# Designing a minibinder against a CopG domain protein

The target is a ribbon-helix-helix protein CopG domain-containing protein from Bacillota.

Target sequence: MSQVKRIMISLPDSLLAEADGIAAAEQLNRSEFIREAMKLYIAERKKRLLREQMKKGYVEMAKINLALAVEHHRLEAEAVRICEKPVPEVK

Starting binder: SPHISPSGAEVEPDPDVDENGTTLTVVTVRKGKNVVLGIVETPKGEDAEAEAAEAEEEAVEIVDALN

This is the structural model for those sequences.
């Protein structure tokens, strides 16, 4: 069951007056405006966070792929050394 | 409608109800050049007017402390 949540915010009167002017132009009261503003800001932050997480996942996969390629090269070089074969003359 | 609290602060509650029945009430208390907003989210089935009144009391205490 959800609980009552309460936040107390102090702010300059001029900022509130500016918000009220925009709210009135959009035919919103103060609560409606604040709810919409919070929803918009949160949605934008979530979109930005998702894009950052997707970028991190791509970067991490690239790091993993590089590490695997480096380890594969090391294992090939080690196998050649163990076989004690002269390096073939490649021309 | 706005009203003046006993401390002389101007108080204006503005409720808004969303699609889930949750009420968002912004209680605005202004005294001098200080403004305090009490932002209250009240679930469906709770008394939003009572919660706004509690937020008003707290906001008045805060605005008085700023003076």
């Amino acid at each position: 069951m959800s609980q009552v949540k309460r936040i107390m915010i102090s702010l300059p009167d001029s900022l509130l007056a500016e918000a009220d002017g925009i709210a009135a132009a959009e035919q919103l009261n103060r609560s409606e405006f604040i709810r919409e503003a919070m929803k918009l800001y949160i949605a934008e932050r979530k979109k930005r966070l998702l894009r950052e997480q997707m970028k991190k996942g791509y970067v991490e996969m690239a790091k993993i792929n590089l590490a695997l390629a480096v380890e594969h090269h090391r294992l090939e070089a080690e196998a050649v050394r163990i076989c004690e074969k002269p390096v073939p003359e490649v021309k | 409608s706005p009203h003046i609290s006993p401390s002389g602060a101007e108080v204006e509650p503005d409720p808004d109800v969303d699609e889930n029945g949750t009420t968002l009430t912004v209680v605005t208390v202004r005294k001098g050049k200080n403004v305090v907003l009490g932002i209250v989210e009240t679930p469906k089935g709770e008394d939003a007017e009572a919660e706004a009144a509690e937020a008003e009391e707290e906001a008045v205490e805060i605005v008085d402390a700023l003076n």

All structures and outcomes here are predicted, and none is measured.

## Round 1: p.Glu54Asp

In the p.Glu54Asp variant, the binder's predicted hold on the target is about that of the template, the best design so far. In the binder's helix, Glu54 makes a backbone hydrogen bond to the target's Arg6. The shorter aspartate hardly reaches Arg6, so this bond appears dispensable. The template stays.

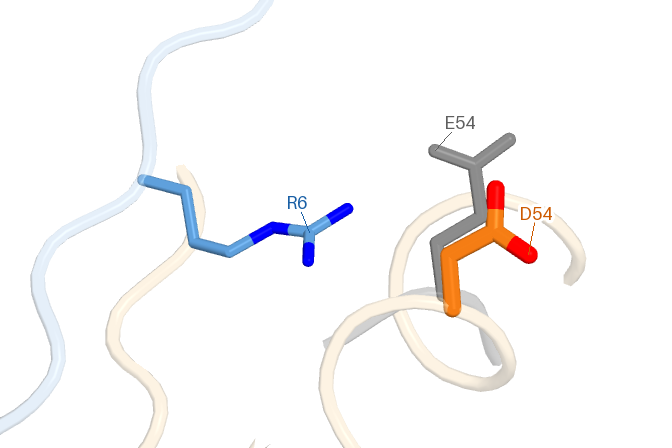
p.Glu54Asp beside the target's Arg6, with the old side chain gray, the new one orange and target residues blue. These views use one predicted model apiece and draw its polar contacts as dashes; the discussion ignores those that don't recur across predictions.

## Round 2: p.Asp14Gln and p.Pro15Leu

Relative to the template, p.Asp14Gln with p.Pro15Leu makes a poorer predicted binder, and both are dropped. In strand 2, Gln14 still lies against the target's Arg30 but no longer against Asn29, while Leu15 gains backbone hydrogen bonds to Asn29 and Ser31. Removing a negative charge beside an arginine may cost more than these bonds repay.

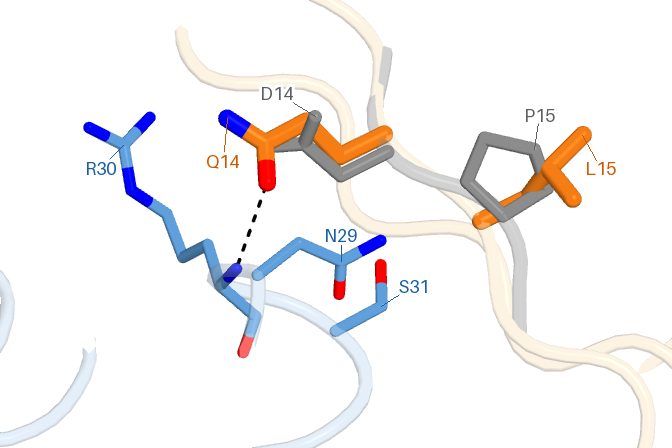
p.Asp14Gln and p.Pro15Leu with the target's Asn29, Arg30 and Ser31.

## Round 3: p.Gly38Ala and p.Ala55Leu

The variant with p.Gly38Ala and p.Ala55Leu is a weaker predicted binder than the template and is set aside. Gly38 in strand 4 and Ala55 in the helix both skim the target's Met8. Larger side chains might crowd this region, but the variant has no reliable docked model to show it.

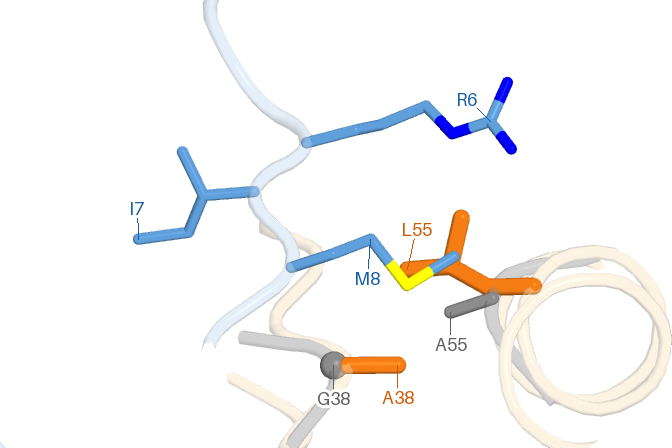
p.Gly38Ala and p.Ala55Leu near the target's Arg6, Ile7 and Met8.

## Round 4: p.Ile39Gln and p.Glu58Pro

Under p.Ile39Gln and p.Glu58Pro, predicted binding is severely impaired, with no dependable placement on the target. The template's Ile39 pairs its backbone with the target's Ile7 and rests on Ile9, while Glu58 forms a salt bridge with Arg6. Glutamine brings polarity to a hydrophobic contact, and proline removes a charge and tends to break helices. Either could be responsible, and neither is kept.

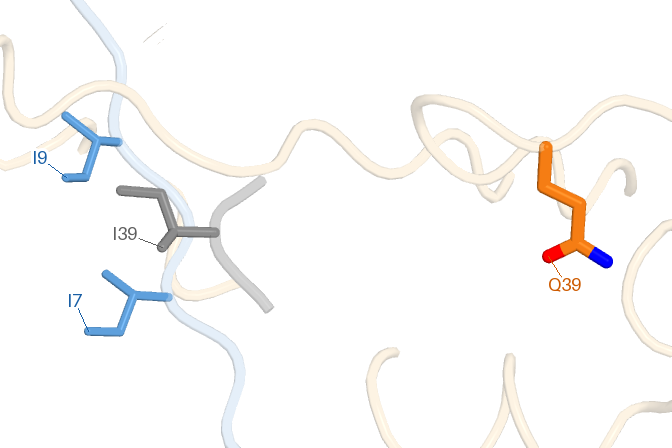
p.Ile39Gln by the target's Ile7 and Ile9, with the variant laid onto the template's pose.

## Round 5: p.Pro13Ile

In silico, p.Pro13Ile should lower affinity, so proline stays. Neither residue at this strand 2 position keeps contact with the target. Elsewhere, the binder's Ile39 shifts from the target's Ile9 to Ile7, and Glu54 loses its bond to Arg6. The effect seems indirect, perhaps through loss of proline's rigidity.

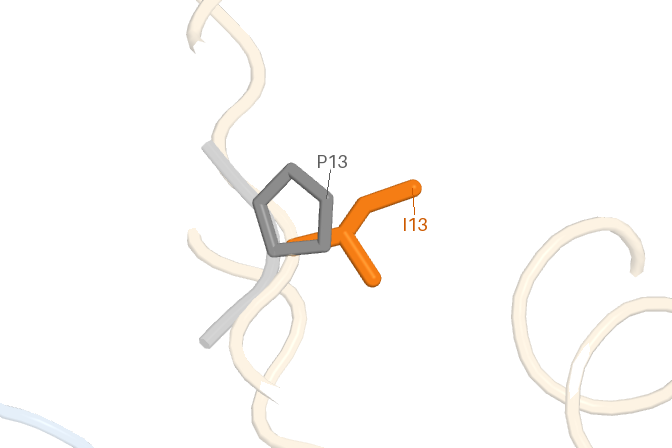
p.Pro13Ile, with no target residue near enough to draw.

## Round 6: p.Val26Leu

With p.Val26Leu, the binder likely ranks alongside the template, which is retained. Val26 in strand 3 nestles against the target's Arg30, Ser31 and Ile34. Leucine keeps the first two contacts but gives up Ile34 and a backbone hydrogen bond to Ser31, suggesting that this site tolerates some variation in hydrophobic shape.

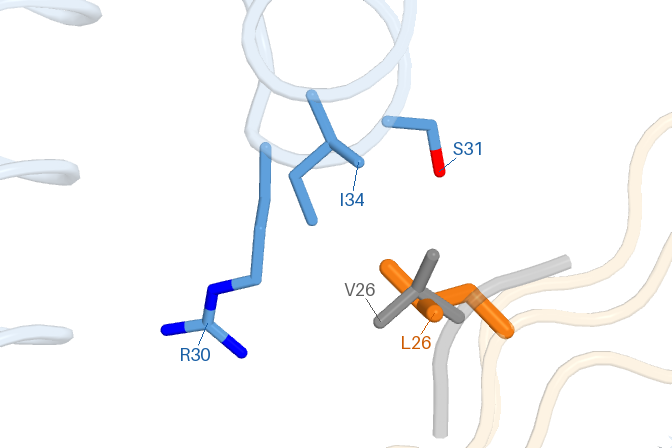
p.Val26Leu with the target's Arg30, Ser31 and Ile34.

## Round 7: p.Pro43Ala

In the p.Pro43Ala variant, the modelled hold on the target is essentially unchanged. Pro43, in a binder loop, lies against the target's Ser2, Gln3 and Val4. Alanine loses these contacts, and the binder's Glu46 and Glu51 also leave Val4. The target's probably flexible N-terminus seems to contribute little. The template stands.

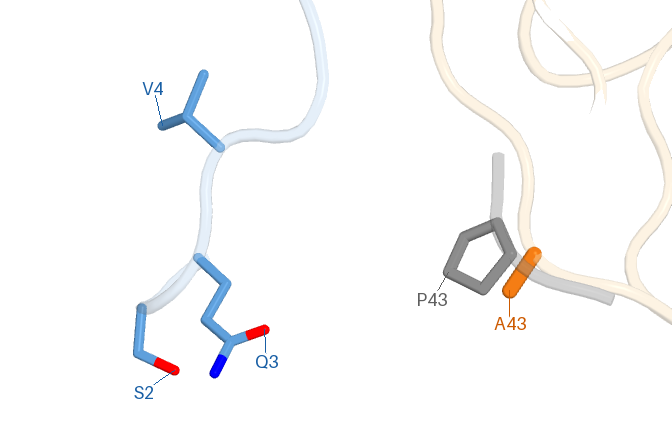
p.Pro43Ala by the target's Ser2, Gln3 and Val4.

## Round 8: p.Glu41Ile and p.Ala59Lys

Together, p.Glu41Ile and p.Ala59Lys make a poorer predicted binder than the template and are discarded. Glu41 in strand 4 holds the target's Lys5 through backbone pairing and a salt bridge, and Ala59 in the helix grazes Met8. A long, charged lysine may fit badly there, but the variant's position is too uncertain to tell.

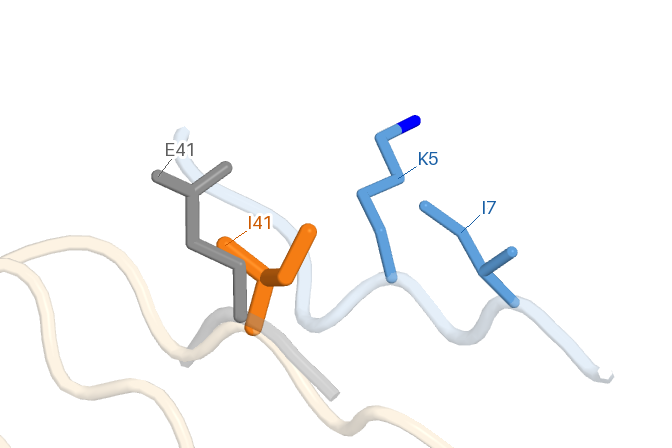
p.Glu41Ile near the target's Lys5 and Ile7.

## Round 9: p.Glu41Tyr and p.Glu58Thr

Set against the template, the variant with p.Glu41Tyr and p.Glu58Thr is a weaker binder in the model and is not kept. Tyr41 still pairs with the backbone of the target's Lys5, and Thr58 still touches Met8, but the salt bridges to Lys5 and Arg6 disappear. Stripping two acids from beside this basic strand plausibly hurts, though their shares are unknown.

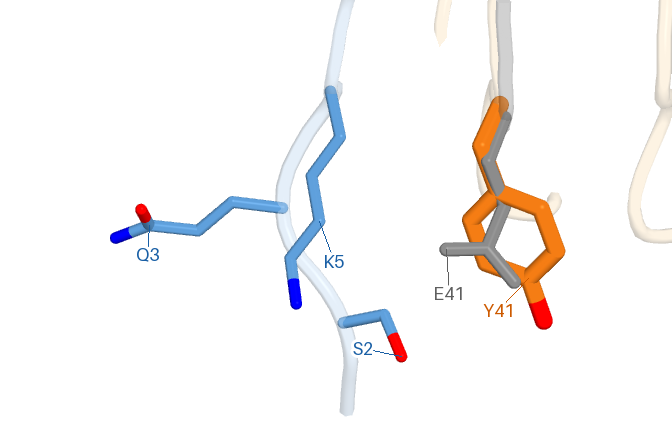
p.Glu41Tyr with the target's Ser2, Gln3 and Lys5.

## Round 10: p.Pro15His

Predicted binding under p.Pro15His is improved, and this variant becomes the template. Pro15 scarcely meets the target's Asn29 and Ser31, whereas His15 makes backbone hydrogen bonds to both. The neighbouring Asp14 also gains a bond to Ser31. Unlike proline, histidine has a backbone NH to donate. Leucine made the same backbone bonds in round 2, so retaining Asp14, or histidine's own side chain, may explain the difference.

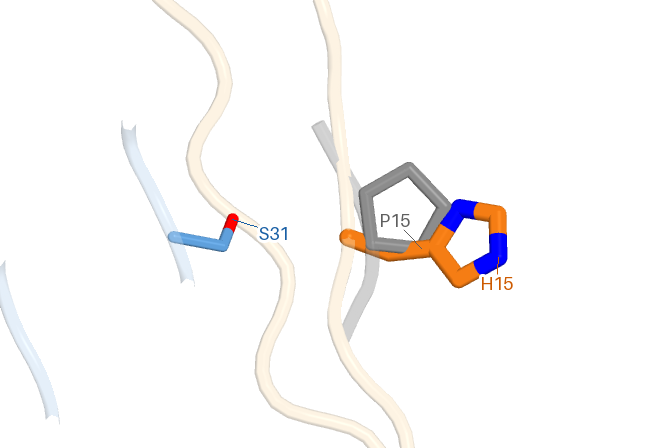
p.Pro15His beside the target's Ser31.

## Round 11: p.Asp14Trp

In silico, p.Asp14Trp should lower affinity sharply, so aspartate stays. The template's Asp14 hydrogen-bonds to the backbone of the target's Arg30 and Ser31, at the start of a helix, where exposed NH groups suit a small, negative acceptor. Tryptophan lies against Asn29 and Arg30 but makes none of those bonds, and the binder's His15 loses its bond to Asn29.

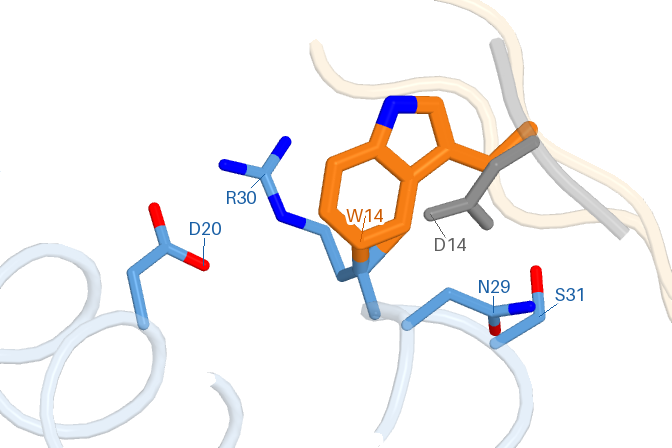
p.Asp14Trp among the target's Asp20, Asn29, Arg30 and Ser31.

## Round 12: p.Asp16Ser and p.Glu41Ile

With p.Asp16Ser and p.Glu41Ile, the binder likely ranks above the template, and both changes carry forward. Asp16 in strand 2 forms a salt bridge with the target's Arg35 but sits close to the like-charged Glu32. Serine removes that repulsion and hydrogen-bonds to Ser31 and Arg35. Ile41 keeps the backbone pairing with Lys5, whose salt bridge was already absent from this template. Charge relief is a plausible cause, although neither change is tested alone.

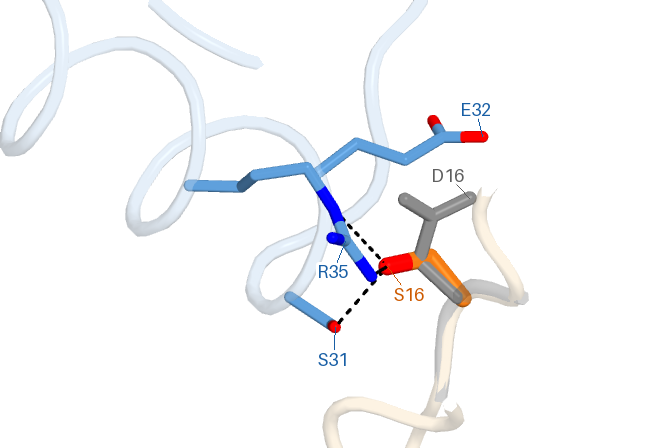
p.Asp16Ser with the target's Ser31, Glu32 and Arg35.

## Round 13: p.Glu12Arg, p.Asp14Met, p.Val26Ile and p.Leu37Met

In the variant combining p.Glu12Arg, p.Asp14Met, p.Val26Ile and p.Leu37Met, the predicted hold is far weaker, and no trustworthy complex emerges. The binder's Glu12 normally forms a salt bridge with the target's Arg30, so arginine would repel it, while Met14 cannot reproduce aspartate's bonds. These seem likelier causes than the conservative swaps beside the target's Ile34 and Leu11. The template stays.

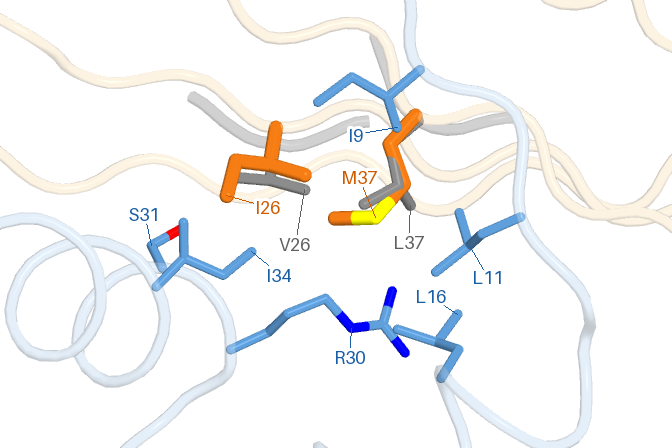
p.Leu37Met and p.Val26Ile near the target's Ile9, Leu11, Leu16, Arg30, Ser31 and Ile34.

## Round 14: p.Arg30Leu, p.Leu37Met, p.Glu46Lys and p.Leu66Ala

Relative to the template, p.Arg30Leu, p.Leu37Met, p.Glu46Lys and p.Leu66Ala together make a better predicted binder, which becomes the new template. In strand 3, Leu30 gives up a salt bridge to the target's Asp13 but ends a repulsion with the target's own Arg30. In strand 4, Met37 keeps its backbone pairing with Ile9 and extends side-chain contact from Leu11 to Ile9 and Ile34.

The binder's Lys46 touches Val4 as glutamate did, and Ala66 loses a marginal contact with Ser10. Fuller hydrophobic packing and reduced repulsion may both help, but the credit belongs to the set.

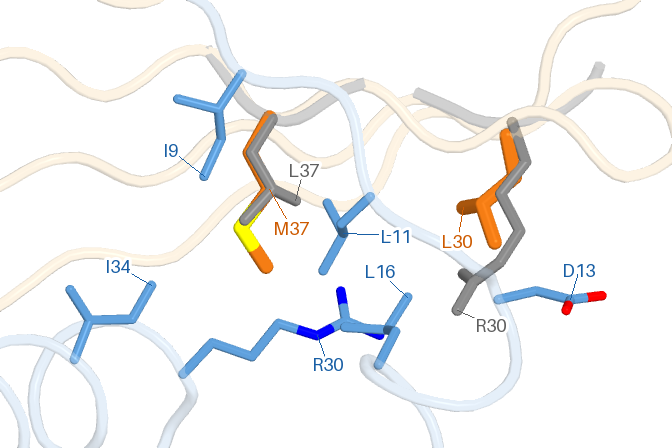
p.Leu37Met and p.Arg30Leu with the target's Ile9, Leu11, Asp13, Leu16, Arg30 and Ile34.

## Round 15: p.Lys33Tyr

The p.Lys33Tyr variant is predicted to be equivalent to the template, which remains. Lys33, in a binder loop, only brushes the target's Asp13, whereas tyrosine leans on it and pairs backbones with it. Meanwhile the binder's Asp14 loses its bonds to the target's backbone, and Asp18 its salt bridge to Arg35. Gains and losses may cancel.

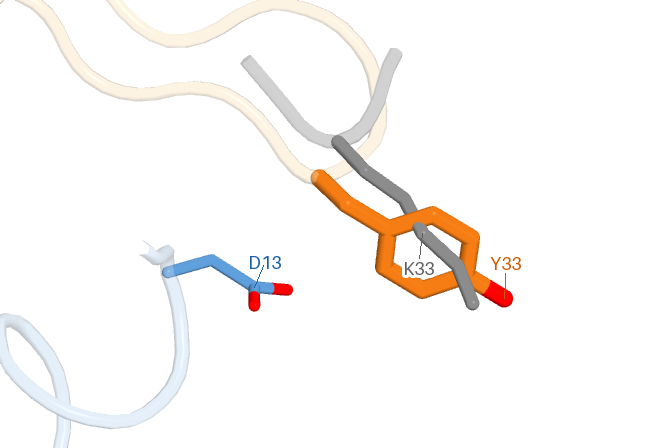
p.Lys33Tyr beside the target's Asp13.

## Round 16: p.Asp14Arg

Modelled binding under p.Asp14Arg is impaired, and the change is dropped. Arginine touches only the target's Asn29, losing the backbone bonds to Arg30 and Ser31. Like tryptophan, it is bulky and a poor acceptor, and its positive charge probably suits this helix end badly.

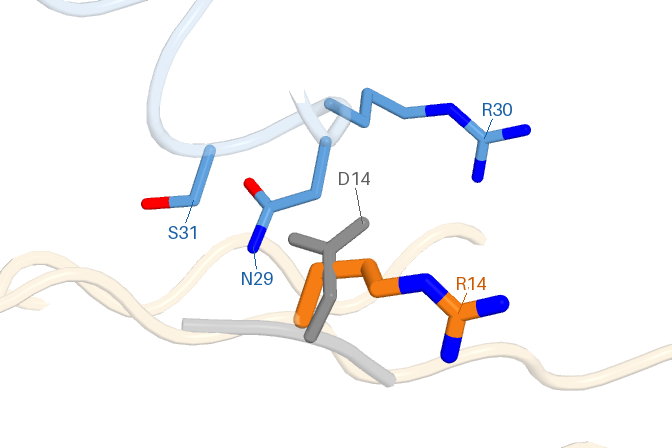
p.Asp14Arg with the target's Asn29, Arg30 and Ser31.

## Round 17: p.Ser16Glu, p.Asp18Ala, p.Leu30Ala and p.Thr42Phe

In silico, p.Ser16Glu, p.Asp18Ala, p.Leu30Ala and p.Thr42Phe should greatly lower affinity, and no credible docking is found. Glu16 would return an acid to the vicinity of the target's Glu32, while Ala18 removes the salt bridge to Arg35. The binder's Leu30 and Thr42 make only slight contacts, so the first two changes are the likelier causes. None is kept.

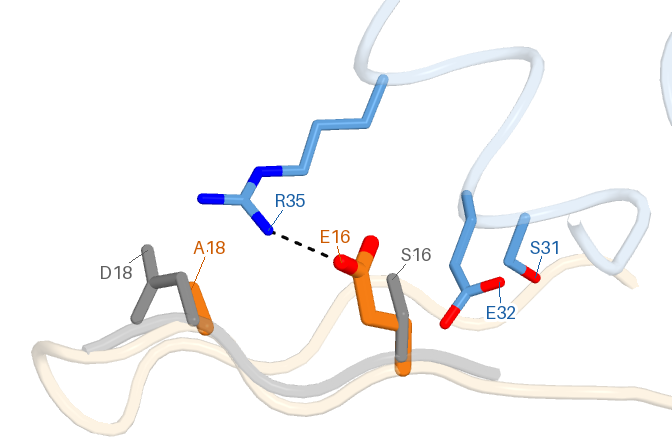
p.Ser16Glu and p.Asp18Ala near the target's Ser31, Glu32 and Arg35.

## Round 18: p.Val36Glu

With p.Val36Glu, the binder likely ranks level with the template, which is retained. Val36 in strand 4 makes little contact, whereas glutamate lies against the target's Met8 and Ser10 and hydrogen-bonds to Ile9 and Ser10. However, the binder's Met37 loses side-chain contact with Ile9, and the new bonds may merely replace bonds to water.

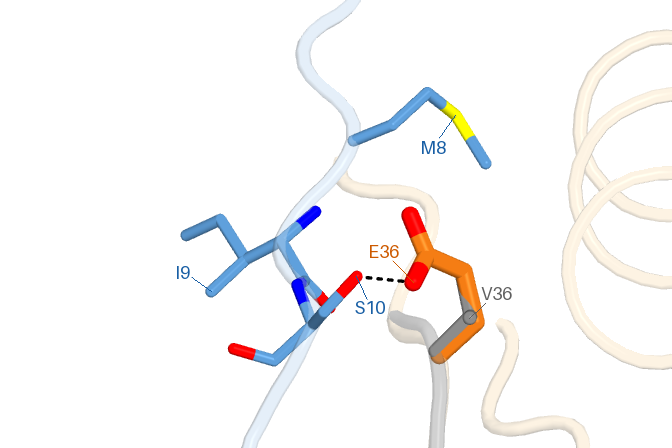
p.Val36Glu with the target's Met8, Ile9 and Ser10.

## What the target wants from a binder

The best design comes from round 14 and carries p.Pro15His, p.Asp16Ser, p.Arg30Leu, p.Leu37Met, p.Glu41Ile, p.Glu46Lys and p.Leu66Ala. It is predicted to bind far better than the starting design, with a confidently modelled interface.

Final binder: SPHISPSGAEVEPDHSVDENGTTLTVVTVLKGKNVVMGIVITPKGKDAEAEAAEAEEEAVEIVDAAN

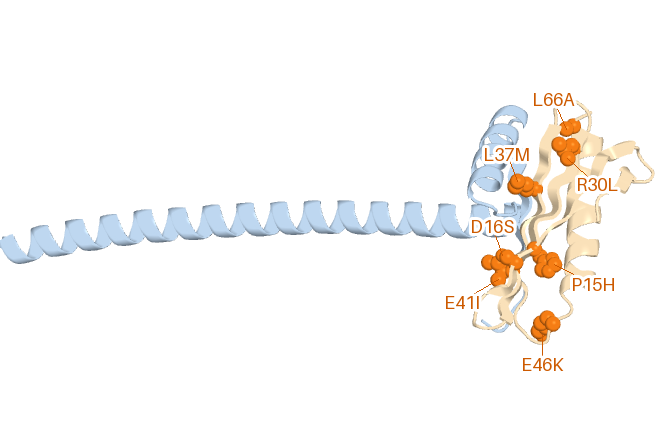
The final complex, with the target pale blue, the binder pale orange and changed side chains as orange spheres.

The predictions favor a binder strand that pairs with the target's strand, through binder positions 35, 37, 39 and 41 opposite Leu11, Ile9, Ile7 and Lys5. Hydrophobic side chains at 35, 37 and 39, supported by Val26, cover the target's Ile7, Ile9, Leu11, Leu16 and Ile34. From the binder's helix, Glu58 meets Arg6 and Ile62 rests on Met8.

Along the target's helix from Arg30 to Arg35, they favor precise polar contacts from the binder: aspartate at 14, histidine in place of proline at 15, a small neutral hydrogen-bonding residue at 16, and acids at 12 and 18 facing the two arginines.

They disfavor bulky or positive residues at binder position 14 and the loss of Pro13. Less certainly, because the changes came in groups, they argue against like charges near the target's Arg30 and Glu32, larger residues crowding Met8, and proline within the binder's helix. Extra contacts at binder positions 33 and 36 bring no predicted gain.